The target was a CoA-binding domain-containing protein. Its site was a patch of loops and adjoining helices, where a phenylalanine lay among prolines and charged side chains.

Target sequence: MRSAQQLLADANVIAVVGASREPYKPSHTVPLQMLRHGWRIIPVNPFVDEIFGVPTVPTLADLTEPVDLVTIFRPSRDAVEIVRQAAAIKAPAVWLQSGIASTEAKRIAEEAGMDYVQDRCMAVERAVAQLTKLP

The binder was a nanobody (VHH), with this starting sequence: EVQLVESGGGLVQPGGSLTLSCAASGFTFSGADLAWYRQAPGKKRELVAGVYRSESTDYMDSVKGRFTISRDNAKNSVYLQMNSLRAEDTAVYYCAAFDFSYGPKEYWGQGTLVTVSS

Modelled complex:
């Protein structure tokens, strides 16, 4: 399917499952970098209402607009359920961040026709490819 | 009828410990994400710790290493073990549940006061 860098080049709207308010966590700093480079970021977190000035939604089912990519900062044992939720909303791609991998989640994503990336930092891939959505 | 009933709050010296408990009923506990929040006078309510239905946890940075959230699905209960308490931990603590069994619903307890004071 599409490569990690092609997914970022194509995507404009990214849902971030497991986004965090804690400013030093990758689940905060990575989405913030993407936001600063012009991607639209929708943080998905059931526990908080707002992250980096952007309103959250509690679950993927609560999204009110289509997204181009779902990225995941939850532990690998959570990945299968989240990929099923991404398939249910017909997301075209799913991306498990650094240190997060699941053979079963990969199988489910591929069976649903989603592009799949795991164990890669989105901010690093953006920077290496020098991608931006800023004018 | 959904109920969340907190207990375990009280007055404690700095450096002390407390265990908060929250007993839940009226929803599918094992299918919910659970959390403890706190609100000090004049401040916004803030997340302290969350535990997902998968038992994965998340903590605010200022309590990590001092507080532990846990859940017991057999007892429909969520706990917050608070160690090394500080004056800034003084707040009303609320138990919350986010039940997704039949669409997104949130439930809140009435709160339990924790006072950390010399």
């Amino acid at each position: 399917m599409r490569s990690a860098q092609q997914l970022l080049a194509d995507a404009n709207v990214i849902a971030v499952v497991g986004a965090s308010r804690e400013p030093y966590k990758p689940s905060h700093t990575v989405p913030l970098q993407m936001l600063r480079h012009g991607w639209r970021i929708i943080p998905v977190n059931p526990f908080v209402d707002e992250i980096f000035g952007v309103p959250t939604v509690p679950t993927l089912a609560d999204l009110t607009e289509p997204v181009d990519l779902v990225t995941i900062f939850r532990p690998s044992r959570d990945a299968v359920e989240i990929v099923r939720q991404a398939a249910a909303i017909k997301a075209p791609a799913v991306w498990l961040q650094s240190g997060i991998a699941s053979t079963e989640a990969k199988r489910i994503a591929e069976e649903a026709g989603m592009d799949y990336v795991q164990d890669r930092c989105m901010a690093v891939e953006r920077a290496v490819a020098q991608l931006t959505k800023l004018p | 009828e959904v109920q969340l009933v907190e207990s375990g709050g009280g007055l404690v010296q700095p450096g002390g410990s407390l265990t908060l408990s929250c007993a839940a009923s009226g929803f599918t506990f094992s299918g919910a994400d659970l959390a403890w929040y706190r609100q000090a006078p004049g401040k916004k309510r803030e997340l302290v710790a969350g535990v997902y239905r998968s038992e994965s946890t998340d903590y605010m940075d200022s309590v990590k290493g001092r507080f532990t959230i846990s859940r017991d699905n057999a007892k429909n209960s969520v706990y917050l073990q608070m160690n090394s308490l500080r004056a800034e931990d003084t707040a009303v603590y609320y138990c919350a549940a986010f039940d997704f069994s039949y669409g997104p619903k949130e439930y809140w307890g009435q709160g339990t006061l924790v006072t950390v004071s010399s």

Residues are numbered sequentially along each chain, not by an antibody scheme. All structures and changes in binding were predicted by computation, and none was confirmed by measurement.

In the starting model, binder residues Asp33, Ala35, Tyr37, Leu47, Tyr52 and Phe98 surrounded target Phe47. CDR2 added polar contacts with target Lys25, Arg77, Asp78 and Glu81, while CDR3 lay against target Pro58, Thr59 and Asp62. Every substitution below was made in the binder, on the running best, which at first was the starting design.

In the Tyr52Asn + Arg53Pro + Phe98Val variant, predicted recognition of the target was far poorer. Binder Tyr52 had rested against target Pro46, Phe47 and Arg74, Arg53 had formed a salt bridge with target Glu81, and Phe98 had met target Phe47. The variant could not be placed reliably. Losing two rings and a charge pair was a plausible cause, but no single substitution could be blamed.

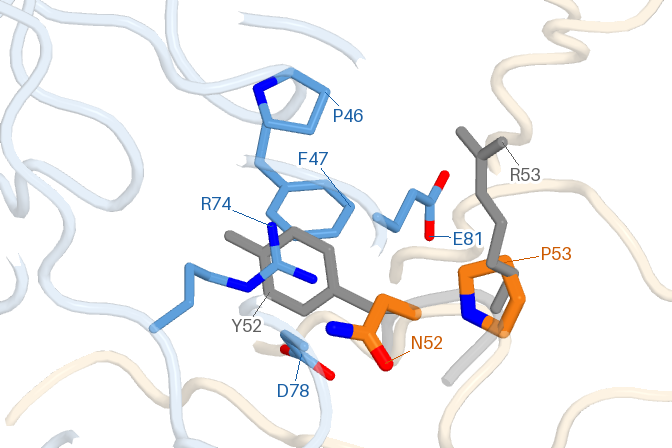
Tyr52Asn + Arg53Pro laid onto the earlier pose, with old side chains in gray, new ones in orange, and target Pro46, Phe47, Arg74, Asp78 and Glu81 in blue. Each close-up shows one of several predicted models, with close polar atoms joined by dashes; the text counts only contacts that most of the models share.

Under Gly50Leu, the modelled interface became weaker. Gly50 in CDR2 had only grazed target Phe47, and the leucine variant had no dependable binding geometry. Glycine has no side chain, so there may have been too little room for a branched one.

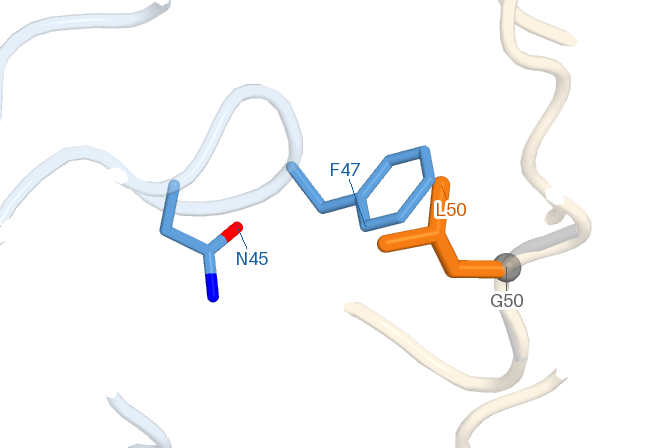
Gly50Leu laid onto the earlier pose, beside target Asn45 and Phe47.

Summed up briefly, the prediction for Phe98Ile + Phe100Tyr was far better. In CDR3, Ile98 kept the contact with target Phe47. Tyr100 lay against target Thr59, where phenylalanine had also reached target Pro58, and binder Pro104 now took up that proline. Isoleucine may have fitted the crowded pocket better, or the tyrosine hydroxyl may have suited a polar edge, but their effects were not separated. Both were carried forward.

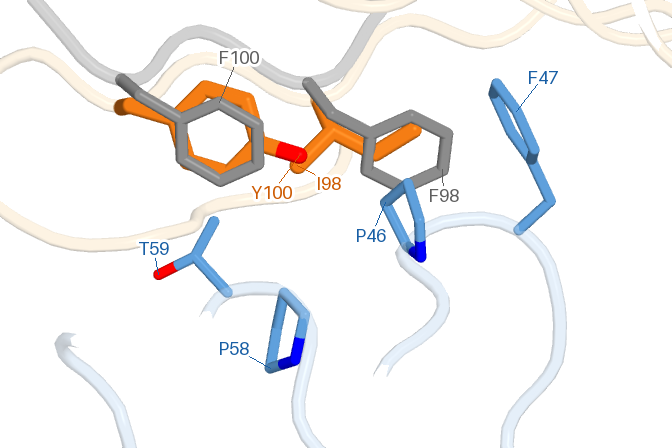
Phe98Ile + Phe100Tyr with target Pro46, Phe47, Pro58 and Thr59.

The Thr57Trp + Pro104Tyr variant's computed binding fell far short of the running best. Binder position 57 in CDR2 made no lasting contact with either side chain. In CDR3, Pro104 had touched target Pro58 and Asp62, whereas tyrosine kept only Pro58. The loss of proline's rigidity may have mattered, although an indirect effect of the tryptophan remained possible.

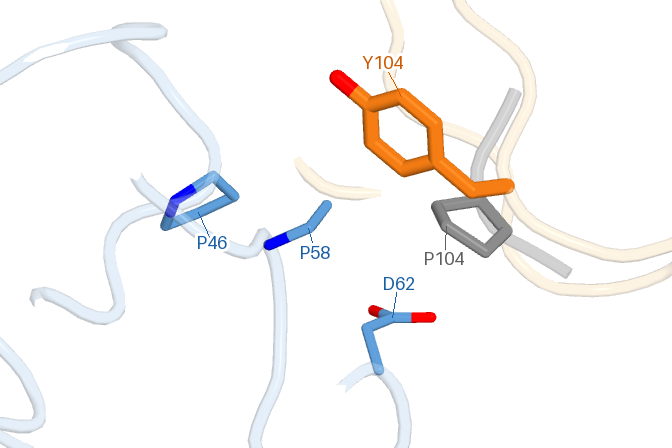
Pro104Tyr with target Pro46, Pro58 and Asp62.

In the Tyr52Asn + Asp58Leu variant, recognition was predicted to be far poorer. These CDR2 substitutions removed both the ring beside target Pro46, Phe47 and Arg74 and the salt bridge to target Lys25. No trustworthy pose emerged. Asparagine offers little packing surface and leucine cannot pair with a charge, so either could have contributed.

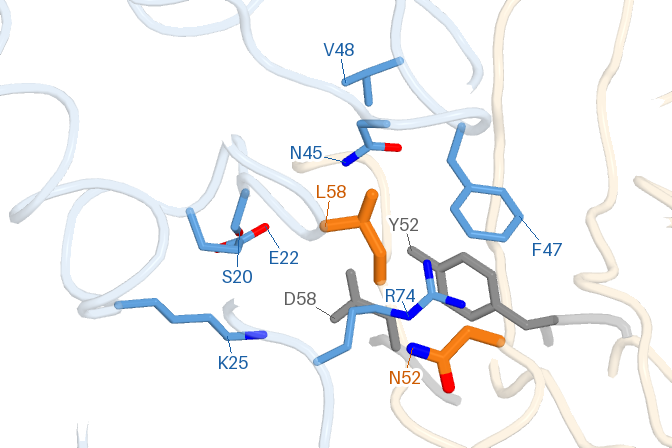
Tyr52Asn + Asp58Leu with target residues including Glu22, Lys25, Phe47 and Arg74.

Under Val51Tyr + Asp58Tyr, the interface was expected to become much weaker. Binder Val51 had only brushed target Phe47, while Asp58 had paired with target Lys25. The variant's placement was uncertain. The acid was again missing, but a bulky ring at position 51 might also have disturbed the base of CDR2.

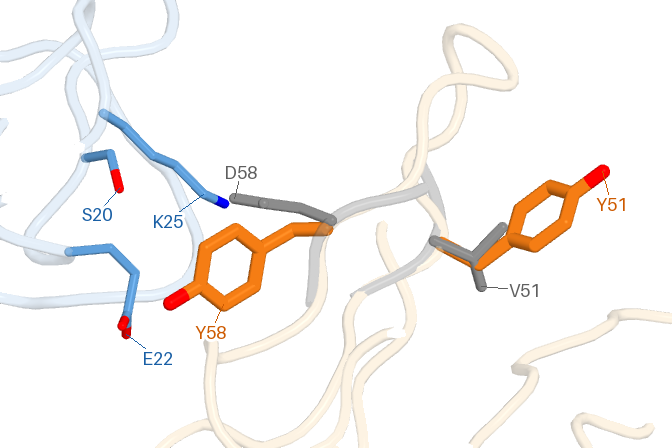
Val51Tyr + Asp58Tyr laid onto the earlier pose, with target Ser20, Glu22 and Lys25.

The computed verdict on Tyr52Phe + Arg53Pro was, in short, far worse. Binder Arg53 by now made only a glancing contact with target Thr59, and phenylalanine preserved the ring at position 52, yet the variant found no convincing pose. Proline restricts the backbone and may have distorted CDR2, adding to any cost of losing the tyrosine hydroxyl.

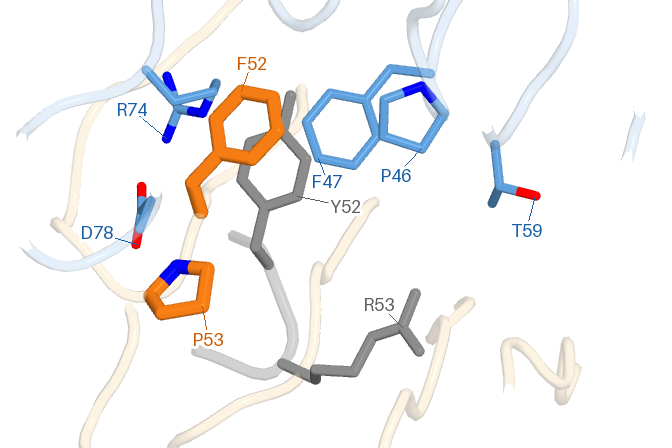
Tyr52Phe + Arg53Pro with target Pro46, Phe47, Thr59, Arg74 and Asp78.

The Arg53Lys + Glu55Gly + Tyr102Gly variant's predicted binding outperformed the running best. Binder Glu55 had scarcely reached target Arg77, whereas Gly55 hydrogen-bonded to it through the backbone. Lys53 had no persistent target contact, nor did CDR3 position 102 before or after. Glycine's flexibility may have let CDR2 turn toward the arginine, though that substitution was not tested alone. All three were carried forward.

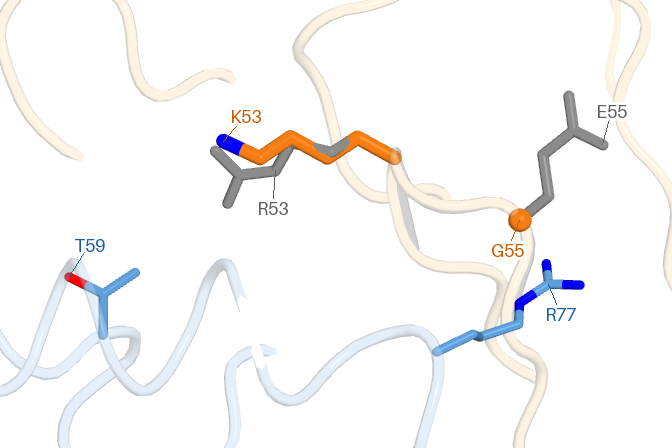
Arg53Lys + Glu55Gly with target Thr59 and Arg77.

In the Ser56Gln variant, modelled recognition was far poorer. The CDR2 serine had hydrogen-bonded to target Arg77 and Asp78. Glutamine bonded instead to target Arg74 and the backbone of Phe73, and the binder shifted. It gained contacts with target Ser20, Arg21 and Lys25, but lost the Asp58 salt bridge and the backbone hydrogen bonds from Tyr59 and Asp61 to target Lys25 and Glu22. The longer side chain probably did not fit the original polar network.

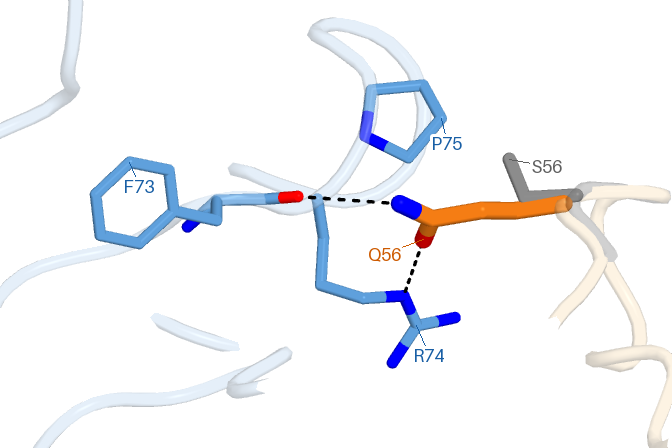
Ser56Gln with the old binder laid onto the new pose, beside target Phe73, Arg74 and Pro75.

Under Pro104Leu, the predicted interface became much weaker. Like tyrosine before it, leucine kept the contact with target Pro58 and lost the one with Asp62. This time the substitution stood alone, which suggested that proline's compact ring, or the shape it imposed on CDR3, mattered more than hydrophobic bulk.

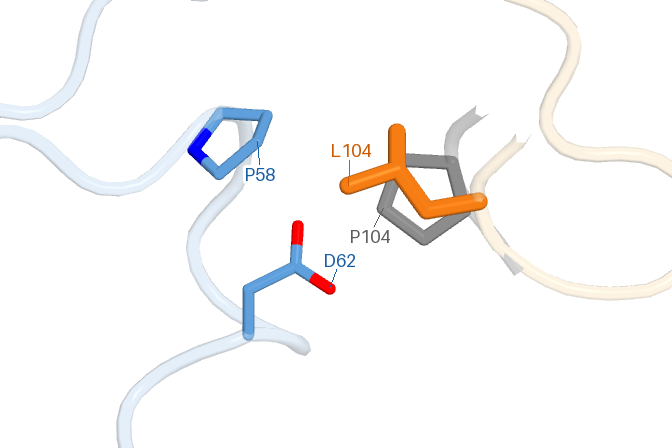
Pro104Leu with target Pro58 and Asp62.

In a word, the prediction for Tyr100Asn was worse. Asparagine still lay against target Thr59, but presumably offered less surface than the ring. Elsewhere, a backbone hydrogen bond from binder Ser54 to target Arg77 disappeared, hinting that this CDR3 position influenced how CDR2 was seated.

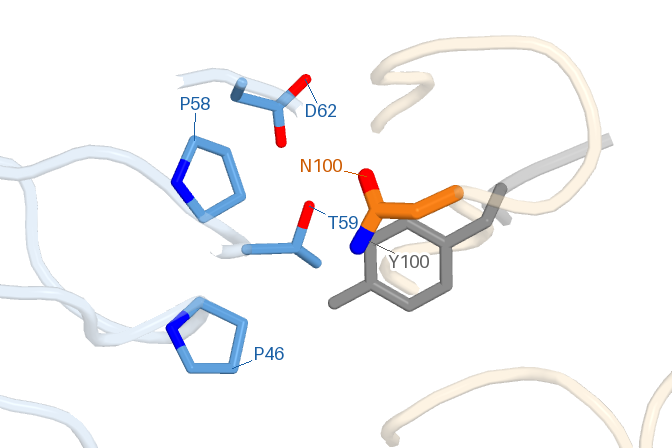
Tyr100Asn with target Pro46, Pro58, Thr59 and Asp62.

The Tyr52Phe variant's computed binding underperformed the running best. Phenylalanine retained the contacts with target Pro46, Phe47 and Arg74, but the backbone bond from binder Ser54 to target Arg77 was again lost. The hydroxyl therefore seemed useful, although the ring's own contacts did not show why.

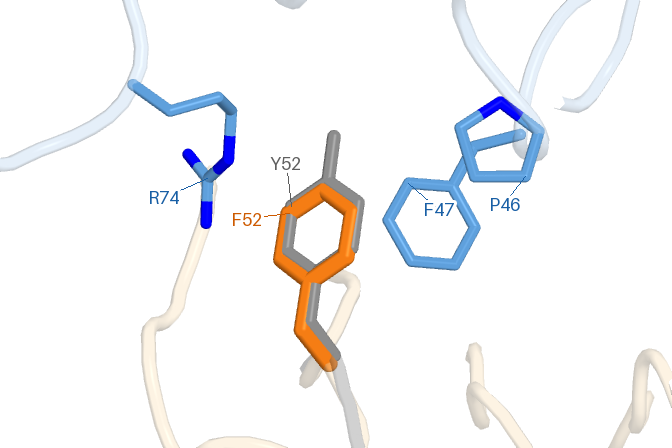
Tyr52Phe with target Pro46, Phe47 and Arg74.

In the Glu106Lys variant, predicted recognition was better. The CDR3 glutamate had only skimmed target Pro46, whereas lysine hydrogen-bonded to the backbone of target Phe47. Lysine can donate a hydrogen bond to a backbone carbonyl, which a charged glutamate cannot, and its positive charge may also have suited nearby target Asp49. The substitution was carried forward.

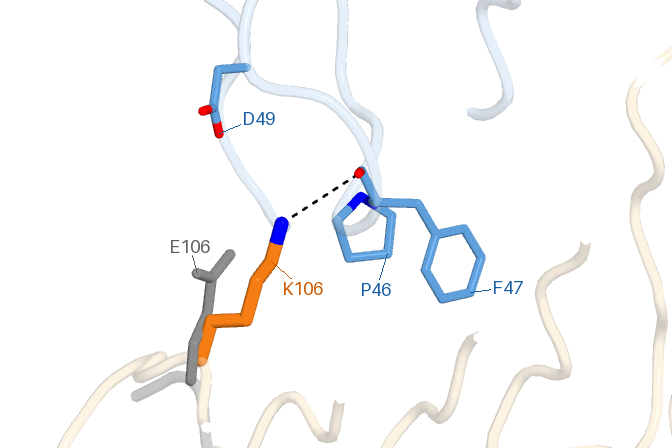
Glu106Lys with target Pro46, Phe47 and Asp49.

Under Ala35Tyr + Ser54Met + Asp58Gln, the modelled interface became much weaker. The original residues had engaged target Phe47, Asp78 and Lys25, respectively. The binder now sat differently, with Tyr35 in CDR1 faintly touching target Thr59 and Gln85, Met54 against target Val80 and Glu81, and Gln58 against target Phe47. Crowding the phenylalanine pocket while removing two polar contacts could have displaced it, but the individual costs were unresolved.

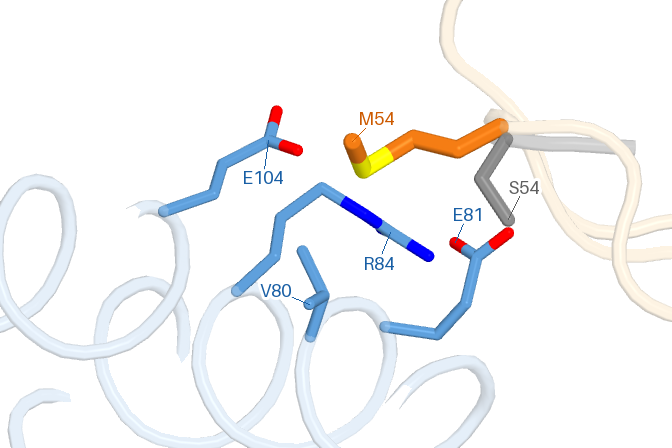
Ser54Met with the old binder laid onto the new pose, beside target Val80, Glu81, Arg84 and Glu104.

Put briefly, Asp33Ile + Tyr52Glu + Lys106Glu was predicted to be far worse. All three original residues had contacted target Phe47, and no reliable complex was obtained without them. Reversing the favorable lysine substitution and replacing the Tyr52 ring with an acid probably both hurt, while the effect of Ile33 in CDR1 remained unknown.

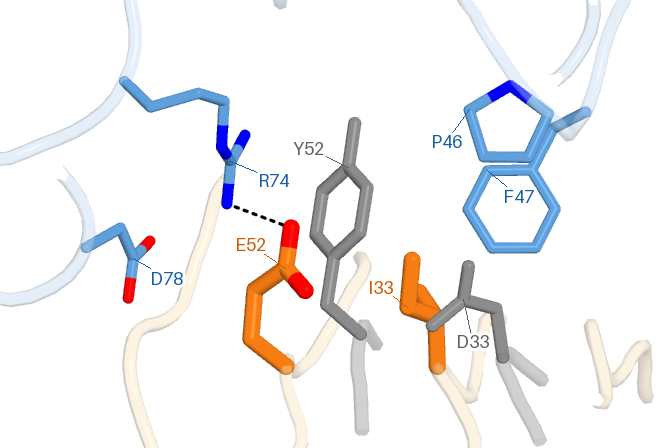
Asp33Ile + Tyr52Glu with target Pro46, Phe47, Arg74 and Asp78.

The best design overall carried Arg53Lys + Glu55Gly + Phe98Ile + Phe100Tyr + Tyr102Gly + Glu106Lys. It was predicted to bind far better than the start, and its interface was modelled with confidence.

Final sequence: EVQLVESGGGLVQPGGSLTLSCAASGFTFSGADLAWYRQAPGKKRELVAGVYKSGSTDYMDSVKGRFTISRDNAKNSVYLQMNSLRAEDTAVYYCAAIDYSGGPKKYWGQGTLVTVSS

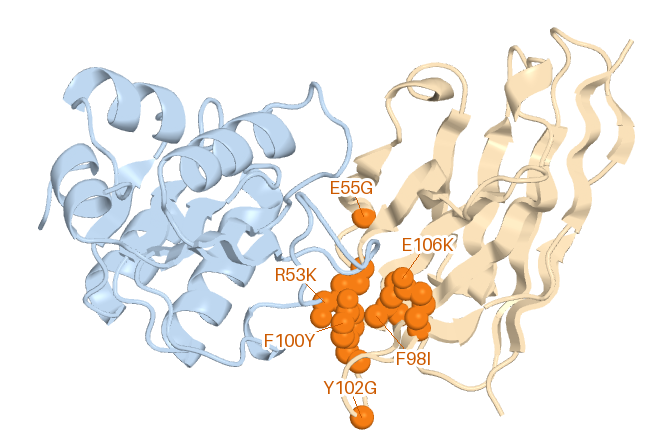
The whole final complex, with the target in pale blue, the binder in pale orange and the side chains that differ from the start as orange spheres.

Taken together, the predictions favored a binder that enclosed target Phe47 without crowding it. In the best design, binder Asp33, Ala35, Leu47, Tyr52 and Ile98 lined that pocket, while Tyr37 and Lys106 hydrogen-bonded to the phenylalanine's backbone. Single substitutions supported glycine over leucine at position 50, tyrosine over phenylalanine at 52, and lysine over glutamate at 106.

On one flank, the models favored small CDR2 residues (Ser54, Gly55 and especially Ser56) facing target Arg77 and Asp78. They also favored binder Asp58 opposite target Lys25, although that acid was only ever replaced alongside other residues. On the other flank, they preferred an aromatic side chain at binder position 100 against target Thr59, and proline at 104 against target Pro58 and Asp62. The clearest things to avoid were larger side chains at binder positions 50, 56 and 104, and the loss of tyrosine at 52 or 100. Proline at 53 and bulk at 35 or 51 were also suspect, but only on the evidence of combined substitutions.